User: What surface does this minibinder cover on its target, small ribosomal subunit protein bS6 from Thermotogota?

Target: MKRIYEVMFIVSPELSEEARNAEVEKVKSWIEEKVGGEIEHWERWGMRKLAYRTHQGYTEGDYAWGIFKAEPDKVNELDGLFRINSQNTFRWQVFRREDLEKAEKNKAKKAEETQEVIVEEPVAADEE

Starting binder: QELLAIFREYVEILTEPRLSYARLMGEKVTPALVRKVRRSVVRDLRGESVFSNVDFPKSFLEQ

In silico complex, binder last:
Amino acid sequence: MKRIYEVMFIVSPELSEEARNAEVEKVKSWIEEKVGGEIEHWERWGMRKLAYRTHQGYTEGDYAWGIFKAEPDKVNELDGLFRINSQNTFRWQVFRREDLEKAEKNKAKKAEETQEVIVEEPVAADEE
Amino acid sequence: QELLAIFREYVEILTEPRLSYARLMGEKVTPALVRKVRRSVVRDLRGESVFSNVDFPKSFLEQ
């Protein structure tokens, strides 16, 4: 059963723009090819100043963020790939998005209930 | 302190895309949703991640 994950990682500012782009594509290929995952959403935030200085002396980094689906027994392989590549991508975090999984399940349940012609859903409808 | 500064930065950096994605998925962005999303980011950063190369103490933002 696939789960929904969120990834954020930061690419080294020492790399050229072309090399940083290649690093992002490499991470995407890890997700798709090594993990067998499916990317649902992907963003590049670009070079951003850090609120801190890393031990390497970095004051900026190139950020990427995404949402993907994958099998839980495969997703941990990504951690090992990040660790081997840590000189190029120096920060990474992956979270499980159970809230998005729940939202998908609730949407399917709502579709089933609609077939029964029942008006009961207490939707918080605001007049904003 | 350096670790606290990283934590605060990550809270801001992760909150915005989660809100933007929620709006894309049809949710209305209200102050209540902002608080809910920010709280979820804080929880995840405190050690609810699947994996990460940055760990934050669970005591950073006690509830």
């Amino acid at each position: 059963m696939k789960r929904i994950y969120e990834v954020m990682f930061i690419v080294s500012p020492e790399l050229s723009e072309e090399a940083r782009n290649a690093e992002v594509e490499k991470v995407k290929s890890w997700i798709e090819e090594k993990v067998g995952g499916e990317i649902e959403h992907w963003e590049r935030w670009g070079m951003r100043k850090l609120a801190y200085r890393t031990h390497q002396g970095y004051t900026e980094g190139d950020y990427a963020w995404g949402i993907f689906k994958a099998e839980p027994d495969k997703v941990n392989e990504l951690d090992g790939l990040f660790r081997i590549n840590s000189q190029n991508t120096f920060r990474w975090q992956v979270f499980r998005r159970e809230d998005l999984e729940k939202a998908e399940k609730n949407k399917a349940k709502k579709a089933e209930e609609t077939q029964e012609v029942i008006v009961e859903e207490p939707v918080a409808a605001d007049e904003e | 302190q350096e670790l606290l500064a990283i934590f605060r930065e990550y809270v801001e950096i992760l909150t915005e895309p989660r809100l933007s994605y929620a709006r894309l998925m049809g949710e209305k962005v209200t102050p209540a949703l902002v608080r809910k999303v920010r709280r979820s980011v804080v929880r995840d950063l405190r050690g609810e991640s699947v994996f990460s190369n940055v760990d934050f103490p669970k005591s950073f933002l006690e509830q």

Advisor: It covers one face of a beta sheet and its edge. The binder's first helix lies across target Met8, Trp45, Tyr63, Trp65 and Phe95, while a short strand pairs with target Val94. Both the structures and the binding outcomes drawn from them are computed, not measured. Each candidate is compared with the reference, the best design so far.

User: Which way does affinity move with Leu14Lys?

Advisor: Sharply downward, in the prediction. Binder Leu14 rests against target Met8 and Phe95, and the lysine version cannot be placed reliably. Burying a charge in that greasy patch is probably costly.

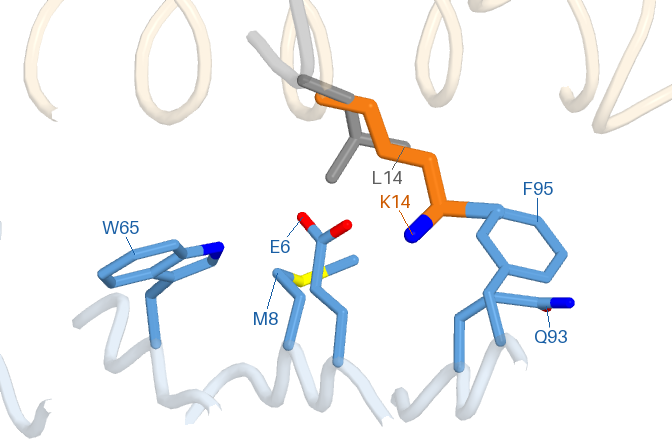
Leu14Lys near target Met8 and Phe95, with the old side chain gray, the new one orange and target residues blue. These views use one predicted model apiece and draw its polar contacts as dashes; the text follows the consensus of the predictions, so the two can differ.

User: Does Arg18Trp/Asp44Met leave binding unchanged?

Advisor: No, predicted binding falls steeply. Binder Arg18 forms a salt bridge with target Glu6, and binder Asp44 touches target Phe95. The candidate has no dependable pose, and neither edit can be blamed alone.

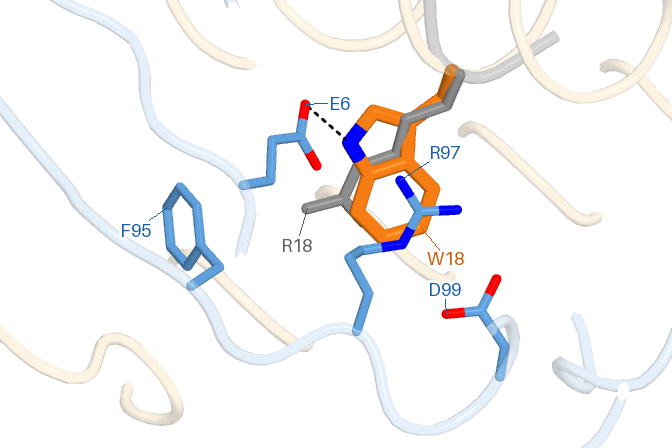
Arg18Trp beside target Glu6, Phe95 and Arg97.

User: Is Leu14Tyr likely to hurt the interaction?

Advisor: Yes, it is predicted to. Tyrosine keeps leucine's contacts with target Met8 and Phe95 and reaches target Gln93, but binder Tyr10 trades that glutamine for a hydrogen bond to target Arg91. The larger ring may crowd its neighbors.

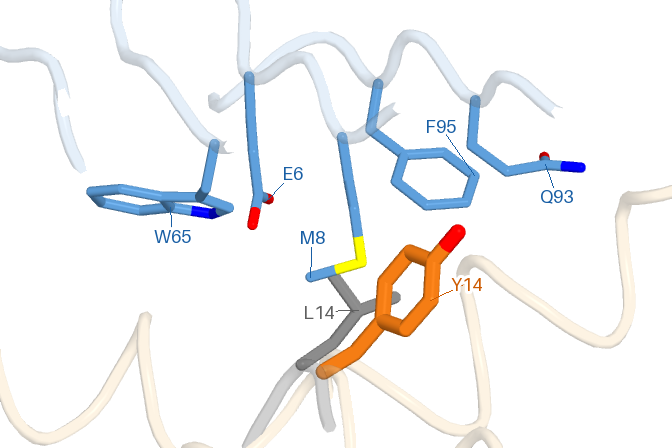
Leu14Tyr among target Met8, Gln93 and Phe95.

User: Where does affinity go with Arg8Lys/Val50Thr?

Advisor: It is expected to stay about level, so neither edit is kept. Binder position 8 makes no lasting contact either way. Binder Thr50 preserves the backbone pairing with target Val94 and replaces packing against target Arg96 with a hydrogen bond to its backbone, apparently an even trade.

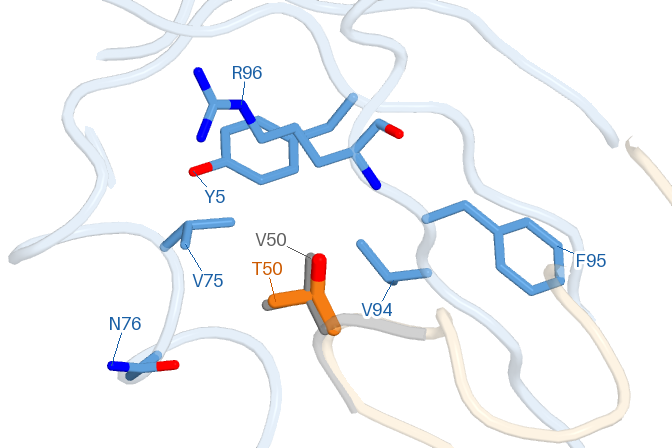
Val50Thr beside target Tyr5, Val94 and Arg96.

User: Does binding stay the same with Val54Tyr?

Advisor: Yes, roughly, as modelled. Either side chain leans on target Arg91 from a binder loop, so the ring seems to add little.

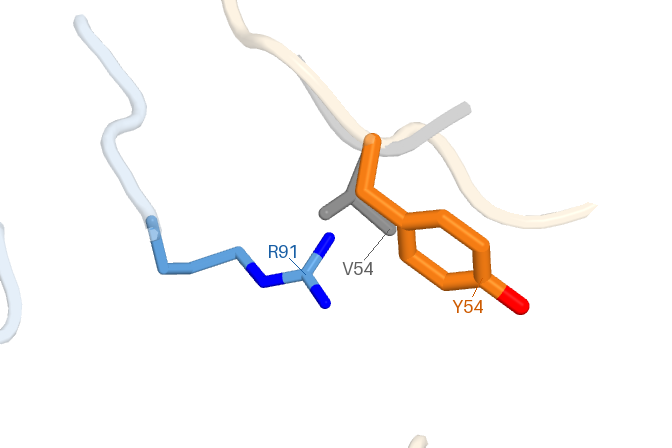
Val54Tyr next to target Arg91.

User: Would Glu9Asp/Arg18Ala weaken the interaction?

Advisor: Yes, severely in the prediction, which finds no reliable pose. Binder Glu9 hydrogen-bonds to target Tyr63 and the backbone of target Ala51. Aspartate may fall short of them, and alanine cannot bridge to target Glu6, so either edit could matter.

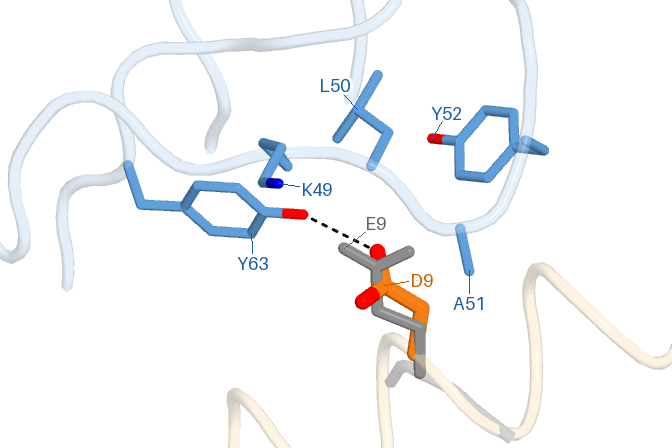
Glu9Asp near target Leu50, Ala51 and Tyr63.

User: In which direction does Arg18Tyr take affinity?

Advisor: Far downward, by computation, with no trustworthy placement. This edit isolates binder Arg18, suggesting that its salt bridge to target Glu6 matters despite the like charge of target Arg97 nearby.

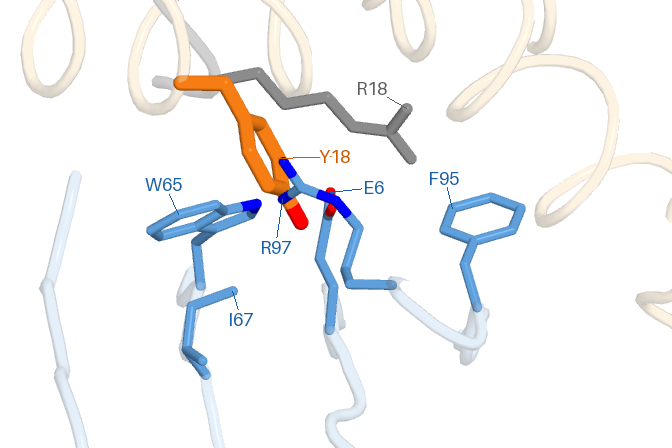
Arg18Tyr laid onto the reference pose, near target Glu6 and Arg97.

User: Is binding unaffected by Tyr21Leu/Asp44Ile?

Advisor: No, predicted binding drops. Binder Tyr21 nestles against target His41, Trp65, Ile67 and Leu100, whereas leucine only grazes the histidine. Binder position 44 still touches target Phe95. The lost ring is a plausible cause, though the edits are not separated.

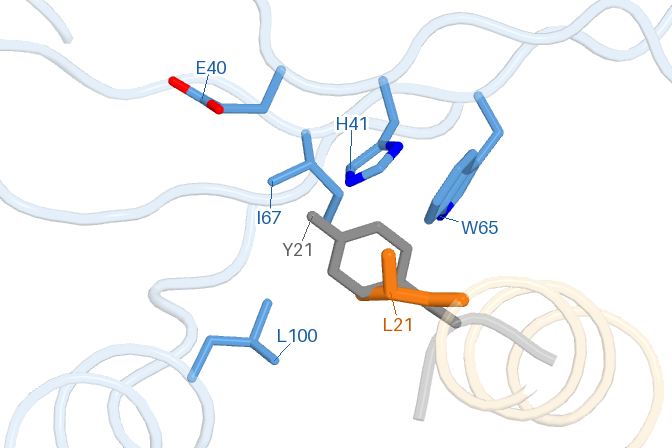
Tyr21Leu among target His41, Trp65, Ile67 and Leu100.

User: Is Ile6Tyr/Asp44Phe likely to harm binding?

Advisor: Yes, a large loss is predicted. Binder Ile6 meets target Tyr52 and binder Asp44 meets target Phe95. With both enlarged, no convincing complex emerges, so contacts cannot show which edit is responsible.

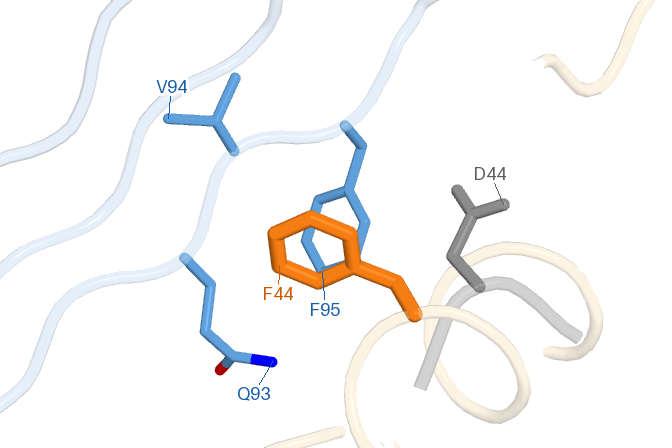
Asp44Phe laid onto the reference pose, near target Gln93 and Phe95.

User: How does affinity move with Ile6Phe?

Advisor: Hardly at all, in the model. Phenylalanine lies against target Tyr52 as isoleucine does, so a ring appears tolerated without being useful. The starting design remains the reference.

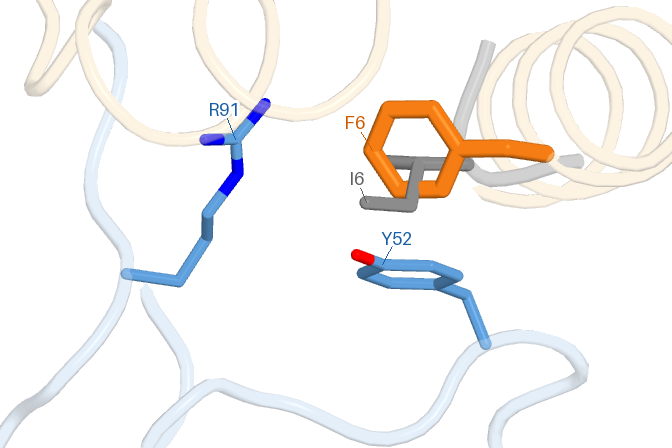
Ile6Phe near target Tyr52 and Arg91.

User: Does Pro17Met leave binding unchanged?

Advisor: No, predicted binding rises greatly, and this becomes the reference. Proline touches target Trp45 and Trp65, while methionine also reaches target Met8 and Tyr63. Its long, flexible side chain probably fills this largely aromatic hollow, and removing proline may also steady the helix.

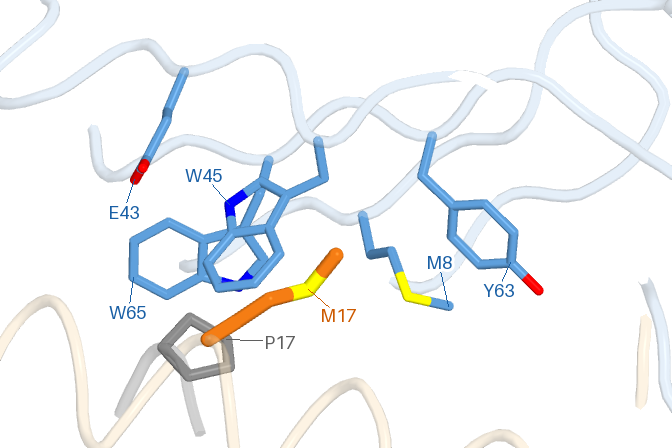
Pro17Met among target Met8, Trp45, Tyr63 and Trp65.

User: Would Asp44Ile/Leu45Tyr hurt the interaction?

Advisor: Yes, the computed loss is large. Both positions still touch target Phe95, and the tyrosine adds a hydrogen bond to target Gln93. However, binder Tyr10 loses that glutamine and binder Leu14 loses target Met8, so the pair may disturb the first helix's seating.

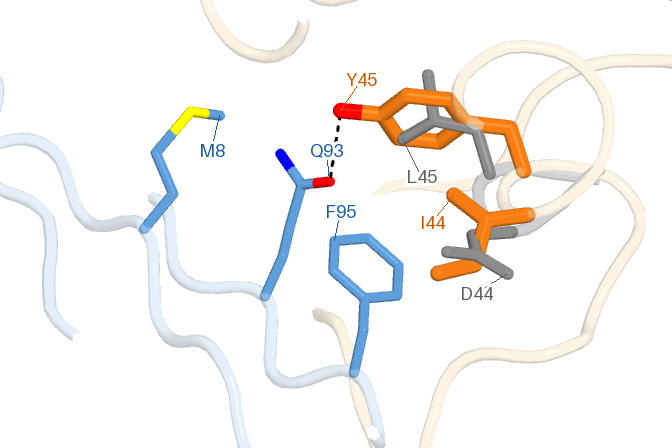
Asp44Ile/Leu45Tyr near target Met8, Gln93 and Phe95.

User: Which way does affinity go with Ile6Glu/Val50Thr?

Advisor: Upward, as predicted, and both edits join the reference. Binder Glu6 stays against target Tyr52 and gains a salt bridge with target Arg91. Binder Thr50 again hydrogen-bonds to the backbone of target Arg96. Since Val50Thr makes little difference alongside Arg8Lys, the charge pair is the likelier cause, though it is not isolated here.

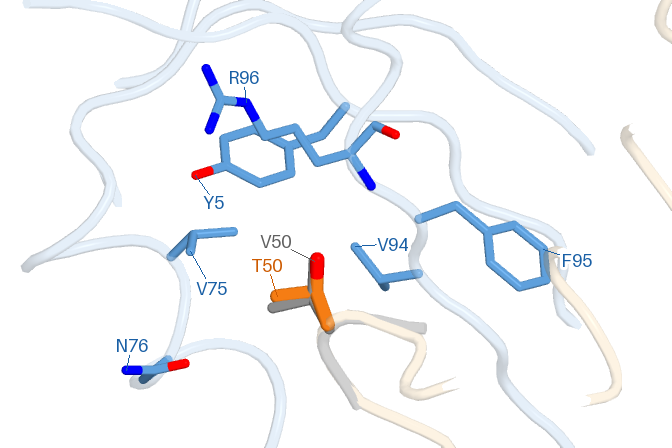
Val50Thr with target Tyr5, Val94 and Arg96.

User: Does binding stay the same with Glu27Lys/Glu62Asn?

Advisor: Yes, essentially, in the prediction. Both positions sit in binder loops with no persistent target contact before or after. The reference stands.

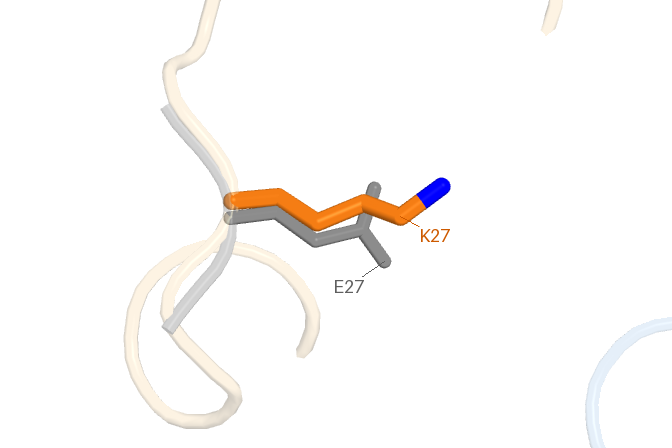
Glu27Lys, with no target residue close enough to draw.

User: Is the binder edit Glu6Asn likely to weaken the interaction?

Advisor: Yes, weaker binding is expected. Asparagine touches and hydrogen-bonds to target Tyr52 but gives up the salt bridge with target Arg91. That supports a role for the negative charge here.

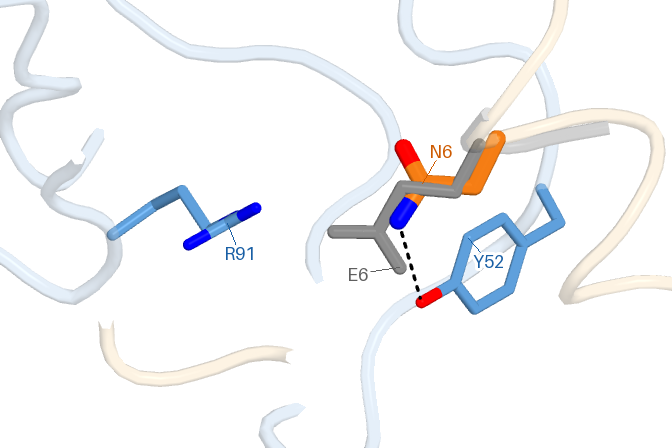
Binder Glu6Asn near target Tyr52 and Arg91.

User: Where does Glu16Ile take affinity?

Advisor: Downward, as modelled. Either residue touches target Trp45, but binder Met17 now meets target Glu43 in place of target Met8 and Tyr63, and binder Ser20 loses the tryptophan. The branched side chain may shift the helix, partly unseating the methionine.

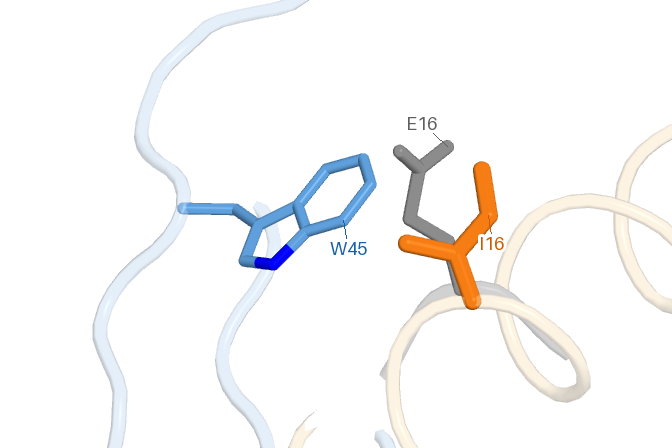
Glu16Ile beside target Trp45.

User: Does Glu27Lys alone leave binding unchanged?

Advisor: Yes, predicted binding is about the same, and the edit is not kept. Reversing this loop charge presumably matters little because neither side chain holds a target contact.

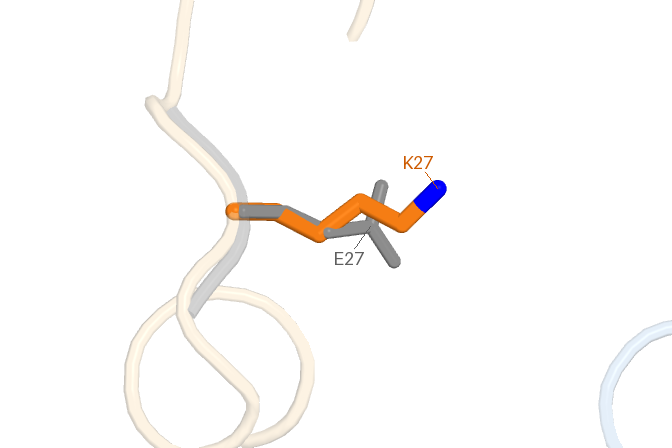
Glu27Lys, with no target residue near enough to show.

User: Would Tyr10Trp harm the interaction?

Advisor: Yes, according to the prediction. Tryptophan keeps target Met8 and Gln93 and gains target Arg91, but loses tyrosine's contact with target Ile10 and its hydrogen bond to target Tyr52. The smaller ring with its hydroxyl seems the closer fit.

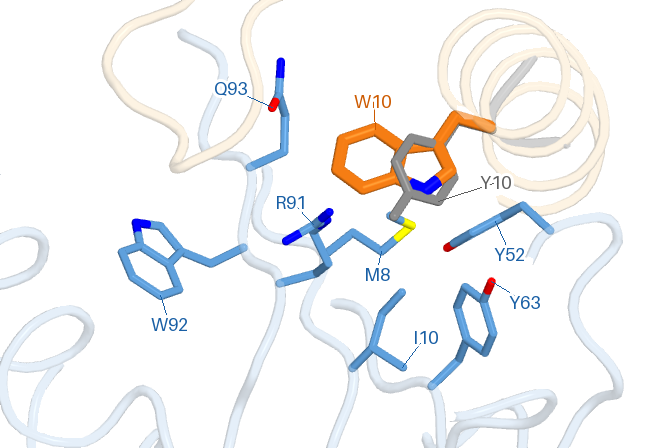
Tyr10Trp among target Met8, Ile10, Tyr52, Arg91 and Gln93.

User: Which way does affinity move with Ala5Met/Tyr21Asn?

Advisor: Downward, by computation. Binder Ala5 sits against target Tyr52, which methionine only brushes. Binder Asn21 hydrogen-bonds to target His41 and retains target Trp65 but loses target Ile67 and Leu100, while binder Met17 slips off target Met8 and Tyr63. This again hints that the ring matters, though either edit could contribute.

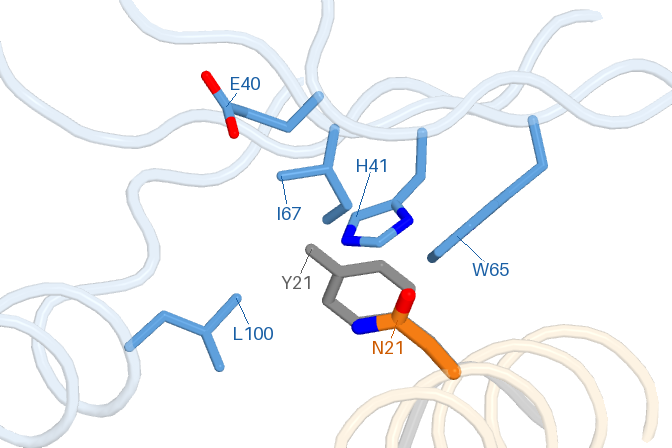
Tyr21Asn among target His41, Trp65, Ile67 and Leu100.

User: Which design comes out best overall?

Advisor: The one carrying Ile6Glu/Pro17Met/Val50Thr. It is predicted to bind far better than the start, with a confidently modelled interface.

Final binder: QELLAEFREYVEILTEMRLSYARLMGEKVTPALVRKVRRSVVRDLRGESTFSNVDFPKSFLEQ

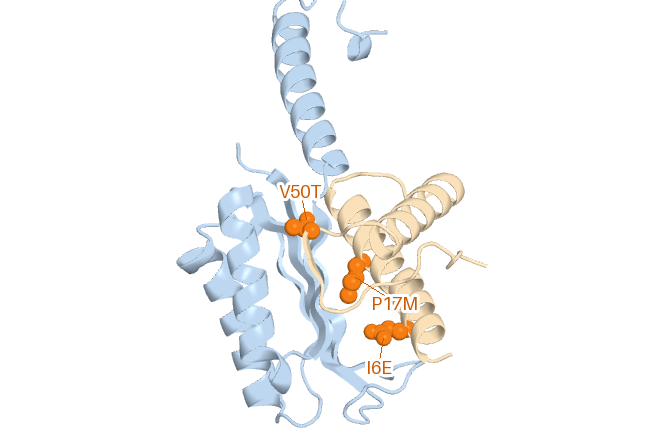
The final complex, with the target pale blue, the binder pale orange and the side chains changed by Ile6Glu/Pro17Met/Val50Thr as orange spheres.

User: What does this target want from a binder?

Advisor: The predictions favor a helix with a closely fitted nonpolar face. On the binder, that means methionine at 17 for the aromatic hollow, leucine at 14 against target Met8 and Phe95, tyrosine at 10, and probably tyrosine at 21. Complementary charges flank this core: binder Glu6 with target Arg91, and binder Arg18 with target Glu6. Glutamate is also favored over isoleucine at binder position 16.

Along the sheet edge, binder residues 50, 51 and 53 make backbone hydrogen bonds with target Val94 or Trp92. Valine or threonine appears to serve at 50, while binder Phe51 and Asn53 look important but are untested.

The predictions disfavor lysine or tyrosine at binder position 14, tryptophan at 10, and losing either salt bridge. Shrinking binder Tyr21 or making binder Asp44 hydrophobic also looks risky, although that evidence comes only from paired edits.